Scientist: The target is a helix-turn-helix domain-containing protein from Streptomyces: MSIRLRTDAFRELAQTHGHLTMQQQATAAGLGIGTISRLRSGEPAGQRAVAALLTVYGVEFDDLFQVTATVPAPRKPVAV
The starting nanobody, numbered sequentially along its chain, is: QVQLQESGGGLVQAGGSLRLSCAASERSALIRNVGWFRQGPGKEREFAAAIKWSNGRTYYADSVKGRFTISRDNDKNTVYLQMNSLKPDDTAVYYCAALLITGPSDPSVAGNYAYWGQGTQVTVSS

Here is the predicted structure of the unmutated complex.
Amino acid sequence: MSIRLRTDAFRELAQTHGHLTMQQQATAAGLGIGTISRLRSGEPAGQRAVAALLTVYGVEFDDLFQVTATVPAPRKPVAV
Amino acid sequence: QVQLQESGGGLVQAGGSLRLSCAASERSALIRNVGWFRQGPGKEREFAAAIKWSNGRTYYADSVKGRFTISRDNDKNTVYLQMNSLKPDDTAVYYCAALLITGPSDPSVAGNYAYWGQGTQVTVSS
């Protein structure tokens, strides 16, 4: 099992907070831009990233994350 | 912008059943809950039921527990309210509403909901 970002929800939520670029998203969350890029690409989220993003946006876990089987979902290139 | 459309209201005898539908114009990633509120004659609007969009968790007002069942069909972007054992006191305009993940989280508070339908009249005769 792995935790993955709900990428459409994250994009909309970040937009509402004025976090329009991956750099802005990373800065707001105290995370590296590479971490944001990997999360938006569907890679598994670690505990620190989960806590940071829930805190920044003030949402519940299942609003922003989903628990999936360990087989990764197919990826798409992420552009900001 | 989510547009909500209620349907299924009407006249029904006490003890009868009615099923309301709330169709959303699109699936929005920001929806946390879809809820039903009702406003009877001369009363304030009150919470009836809500369902969490992501996992199907349900919430009910005490006045409808055991009689009403909220459900969803994710493929059709539609939420249903099955109302059984209807009483004259259930007479009201029923409103569908959407609560977003960007706002307060309590699904029982009408003020937390960002988008509202037009309402559908339910009349329960004795």

Colleague: All structures and effects on binding here are a model's predictions, presumably reasonable but not measured.

Scientist: What does K52→F + I101→R do, in the nanobody's CDR2 and CDR3?

Colleague: That design ranks lower than the start. The model cannot place either version on the target with confidence, so no contacts explain the drop, and neither mutation can be singled out. The start remains the running best.

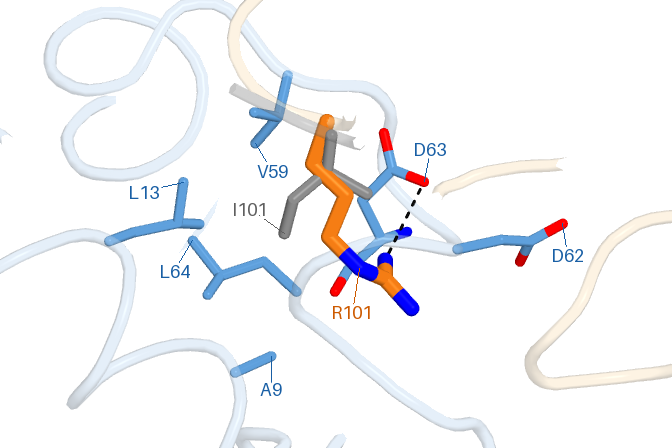
Binder mutation I101→R, with the old side chain gray, the new one orange, and target residues including L13, V59 and D63 blue. Here and below, any dashes link polar atoms that lie close in one sampled model; the text counts only contacts that most of the models share.

Scientist: And S28→T in CDR1?

Colleague: It ranks higher and becomes the running best. Threonine keeps the hydroxyl and adds a methyl group. The start has no reliable placement to compare with, and T28 makes no consistent contact with the target here, so the gain is unexplained.

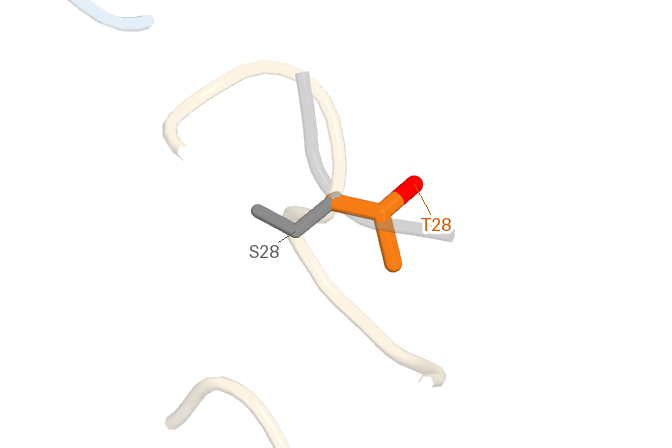
Binder mutation S28→T, with no target residue near enough to draw.

Scientist: Keeping T28, what about L30→S in the same loop?

Colleague: The modelled interaction gets weaker, so leucine stays. Both side chains rest against the target's helical residue E12. With serine, binder K52 also gains a salt bridge to target D63, and binder T102 meets target T16. Those additions apparently cannot make up for losing leucine's larger nonpolar surface.

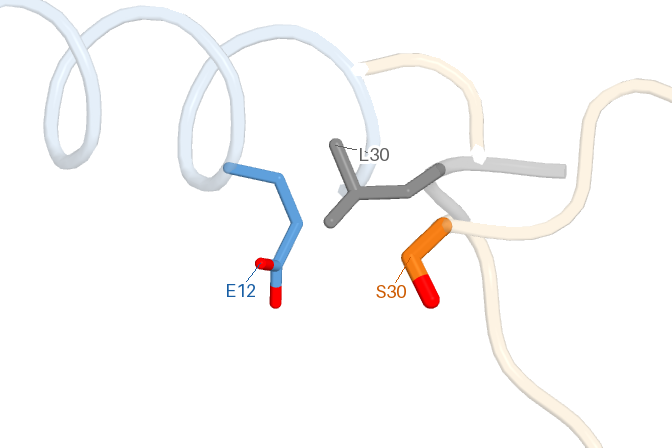
Binder mutation L30→S beside target E12.

Scientist: How does S54→N in CDR2 fare?

Colleague: By the model, it is more likely to bind, and we carry it forward. Serine only grazes target R6 and D62. Asparagine lies against R6 and hydrogen-bonds to the backbone of D62, while binder R32 settles against target E60. The longer amide side chain probably spans a gap that serine cannot.

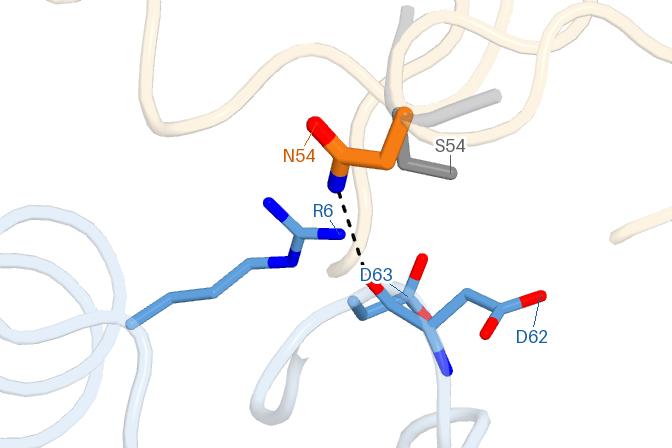
Binder mutation S54→N with target R6, D62 and D63.

Scientist: What happens next door with N55→L?

Colleague: It is inferior by the score, and N55 stays. Asparagine hydrogen-bonds to target D62, whereas leucine can only lean on it. Binder L30 gains contact with target L13, and binder K52 with D62, but replacing a carboxylate's polar partner with hydrocarbon probably costs more.

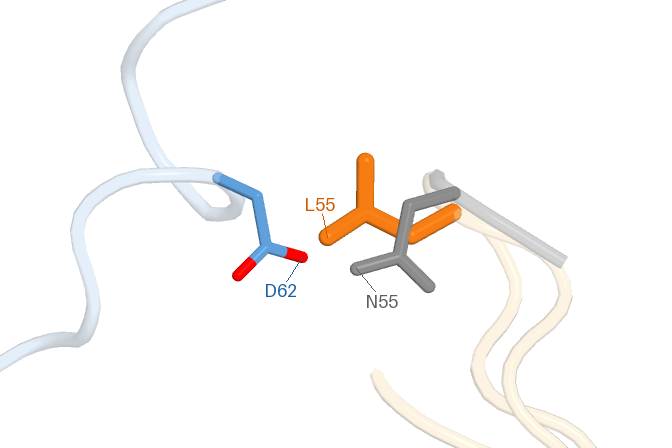
Binder mutation N55→L beside target D62.

Scientist: What about I101→M in CDR3?

Colleague: The modelled interaction gets stronger, making this the running best. Isoleucine touches target L13 and D63. Methionine keeps both and also reaches V59, plausibly because its unbranched, flexible chain fits this partly hydrophobic patch.

CDR1's contacts change too. Binder R27 loses its salt bridge to target E12, but T28 and the backbone of A29 now hydrogen-bond to that glutamate, and L30 rests against target L13. Some of the benefit may come from that rearrangement.

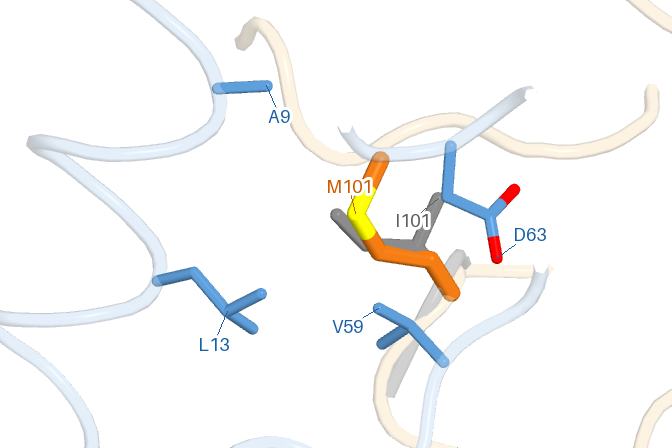
Binder mutation I101→M among target A9, L13, V59 and D63.

Scientist: And V109→N, farther along CDR3?

Colleague: The ranking is essentially unchanged. Neither residue has a lasting contact with the target, which may be why swapping a nonpolar side chain for a polar one matters so little. The running best keeps V109.

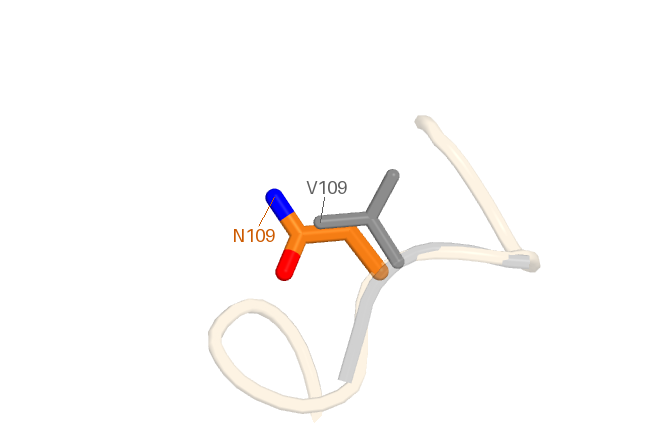
Binder mutation V109→N, with no target residue within drawing range.

Scientist: What does T28→W do in CDR1?

Colleague: That design is less likely to bind, by the model. Threonine hydrogen-bonds to target E12, while tryptophan only brushes it, and the bond from binder A29's backbone to E12 disappears too. The bulky ring may keep the loop from sitting closely against the helix. We keep T28.

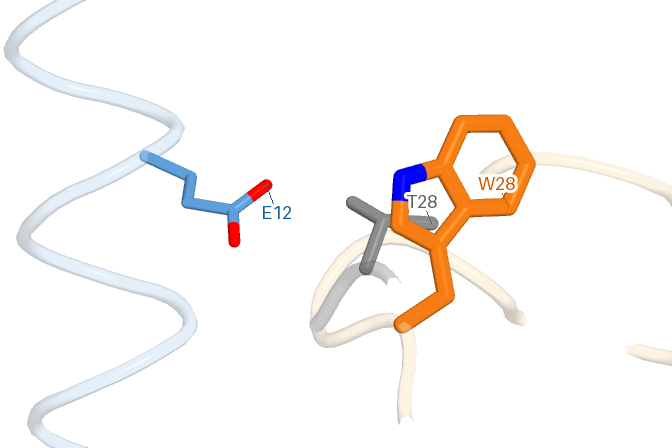
Binder mutation T28→W beside target E12.

Scientist: How about L30→F?

Colleague: It ranks far lower, so L30 stays. Leucine nestles against target E12 and L13, but with phenylalanine the model no longer settles on a convincing complex. Both are hydrophobic, so I suspect shape: a broad, rigid ring may not fit where leucine does.

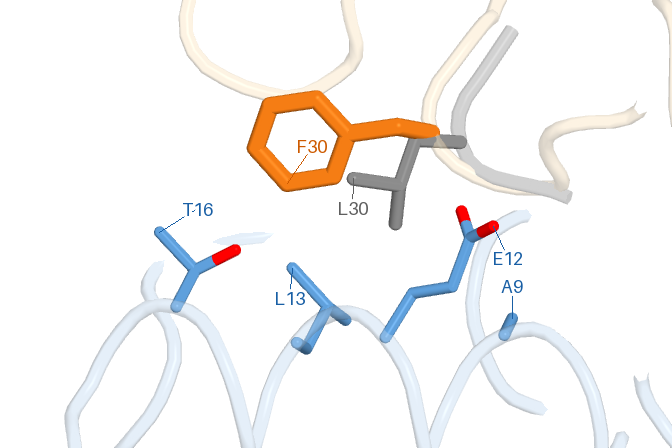
Binder mutation L30→F with target A9, E12, L13 and T16.

Scientist: What comes of K52→Y + A110→P, in CDR2 and CDR3?

Colleague: The pair is superior by the score, and both join the running best. Lysine forms salt bridges with target E60 and D62. Tyrosine instead hydrogen-bonds to E60 and to both the side chain and backbone of D63, and it lies against D62. Binder N55 also packs against D62 now.

A ring with a hydroxyl offers both surface and polar bonding, which may suit this acidic patch. Position 110 stays out of steady contact, though proline could stiffen the loop. Since they change together, neither mutation gets sole credit.

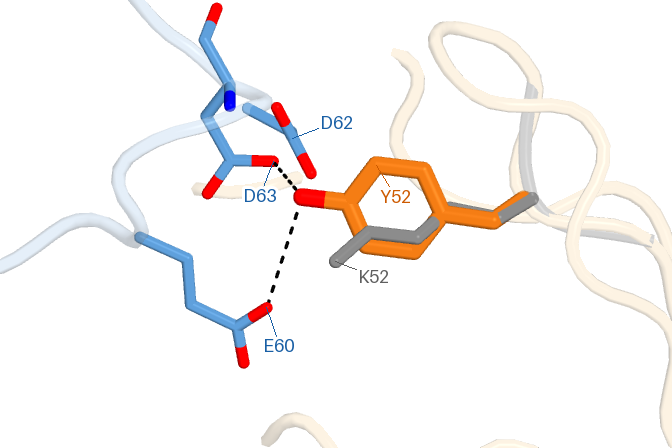
Binder mutation K52→Y with target E60, D62 and D63.

Scientist: On that background, what about L30→Y?

Colleague: The modelled interaction gets much weaker, and we keep leucine. Its contacts with target E12 and L13 give way to a complex the model cannot place reliably. Tyrosine behaves like phenylalanine here, suggesting that the ring is the difficulty, with or without a hydroxyl.

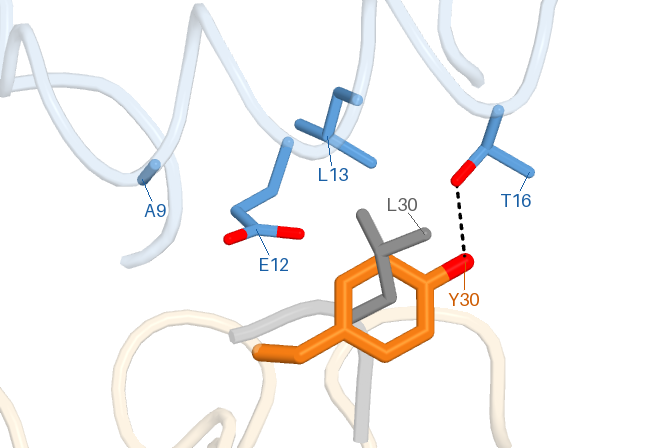
Binder mutation L30→Y with target A9, E12, L13 and T16.

Scientist: And W53→V in CDR2?

Colleague: This one ranks higher and becomes the running best. Neither tryptophan nor valine touches the target consistently, so contacts do not explain it. A smaller side chain might help the loop position its neighbors Y52 and N54, but that is conjecture.

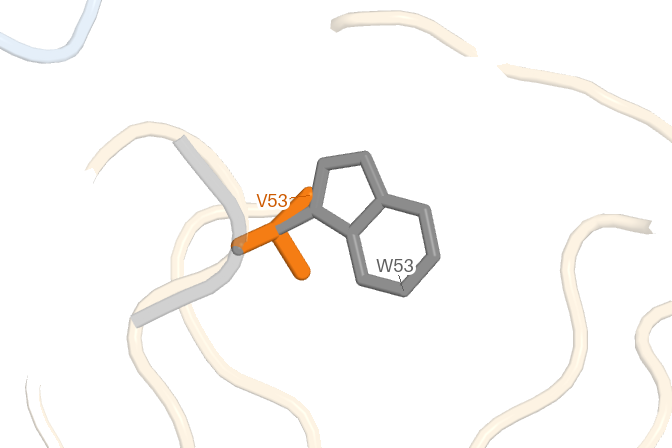
Binder mutation W53→V, with no target residue close enough to show.

Scientist: What happens with M101→I, restoring the original residue?

Colleague: The model makes it less likely to bind, so methionine stays. This time isoleucine touches the same target residues, L13, V59 and D63, but binder R32 loses its salt bridge to target E60. Reaching V59 therefore cannot be methionine's whole advantage. Its flexibility may also let the surrounding contacts settle better.

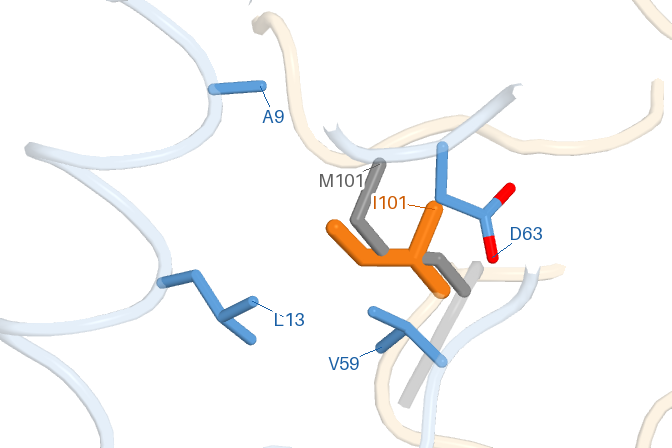
Binder mutation M101→I among target A9, L13, V59 and D63.

Scientist: How does N55→E fare in CDR2?

Colleague: It ranks lower, and N55 is retained. Glutamate still lies against target D62, but puts a negative charge beside it where asparagine offers a hydrogen bond. Binder R32 also loses its salt bridge to target E60, and binder Y52 its hydrogen bond to E60. Repulsion may unsettle the whole patch. Like leucine, glutamate lacks asparagine's hydrogen-bond donor.

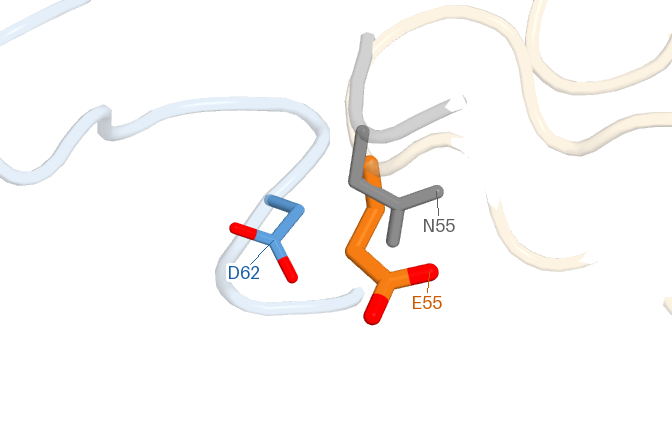
Binder mutation N55→E beside target D62.

Scientist: What about R32→V + Y52→N, in CDR1 and CDR2?

Colleague: That design is far inferior by the score, and neither mutation is kept. Arginine lies against target E60 and forms salt bridges with E60 and D63, while valine merely touches D63. Asparagine at 52 holds none of tyrosine's contacts with E60, D62 and D63. Losing both charge pairing and reach probably leaves the acidic patch poorly matched, though we cannot divide the cost between the mutations.

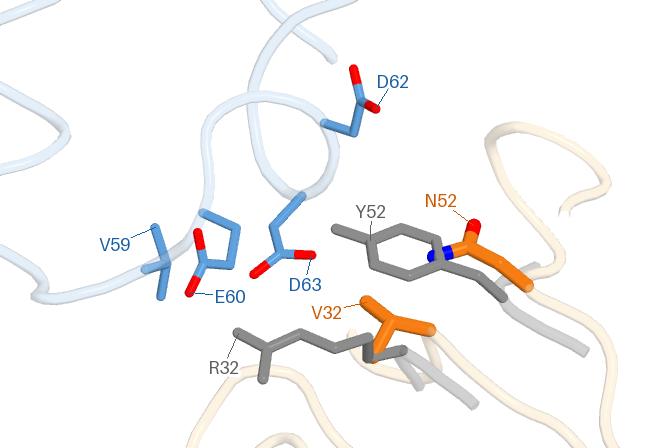
Binder mutations R32→V + Y52→N with target V59, E60, D62 and D63.

Scientist: And Y52→M by itself?

Colleague: The modelled interaction gets weaker, so Y52 stays. Methionine has no stable contact with the target, and binder R32's salt bridge to target E60 goes as well. With proline at 110 in both designs, this suggests that tyrosine itself contributes, presumably through its ring and hydroxyl.

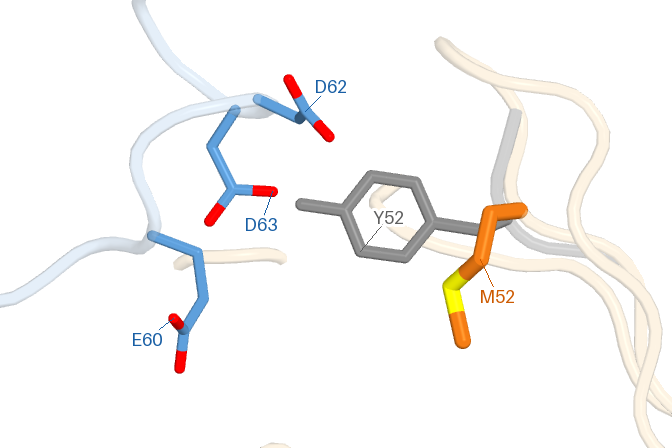
Binder mutation Y52→M with target E60, D62 and D63.

Scientist: What does L30→Y do now that the binder carries V53?

Colleague: Again it ranks far lower, and leucine stays. Tyrosine touches target E12 but loses leucine's contact with L13. The hydrogen bonds from binder T28 and the A29 backbone to E12 vanish, as does binder R32's salt bridge to target E60. The ring seems to disturb much of CDR1's fit.

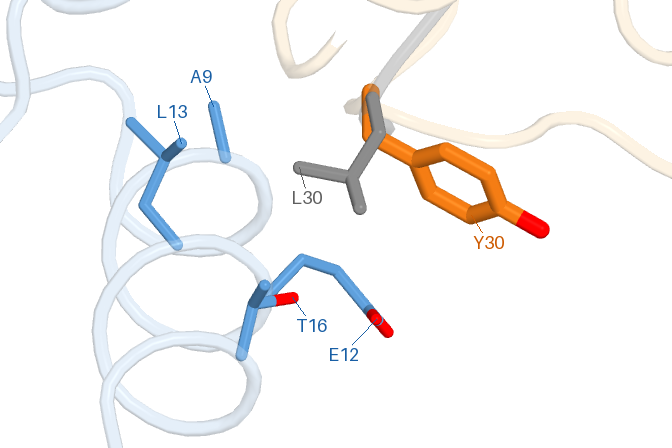
Binder mutation L30→Y in the V53 design, with target A9, E12, L13 and T16.

Scientist: Which design is best overall?

Colleague: The one carrying S28→T + K52→Y + W53→V + S54→N + I101→M + A110→P. It ranks far higher than the start, and the model is confident of its interface. Its sequence is: QVQLQESGGGLVQAGGSLRLSCAASERTALIRNVGWFRQGPGKEREFAAAIYVNNGRTYYADSVKGRFTISRDNDKNTVYLQMNSLKPDDTAVYYCAALLMTGPSDPSVPGNYAYWGQGTQVTVSS

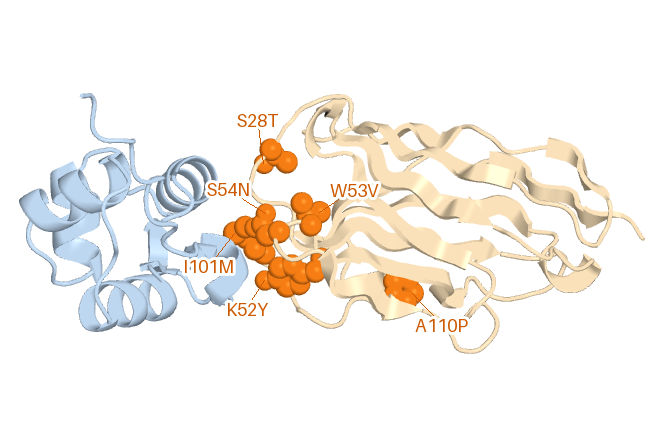
The whole final complex, with the target pale blue, the binder pale orange, and side chains that differ from the start as orange spheres.

Scientist: So what does this target want from a binder?

Colleague: The predictions favor a close fit to the helix bearing target D8, A9, E12 and L13. That means a small hydrogen-bonding residue like threonine at binder position 28, and A29 lying against D8 and A9 while its backbone bonds to E12. They favor midsized, nonpolar leucine at 30, and flexible methionine at 101, against target L13, V59 and D63.

For the acidic patch of target E60, D62 and D63, they favor positive charge and hydrogen-bond donors: arginine at binder position 32, tyrosine at 52, and asparagines at 54 and 55, with N54 also resting on target R6. Valine at 53 is preferred to tryptophan for unclear reasons, and P110 is never assessed alone.

They disfavor tryptophan at 28, serine and especially aromatic rings at 30, isoleucine at 101, leucine or a negative charge at 55, and replacements for Y52 that lose touch with the acidic patch.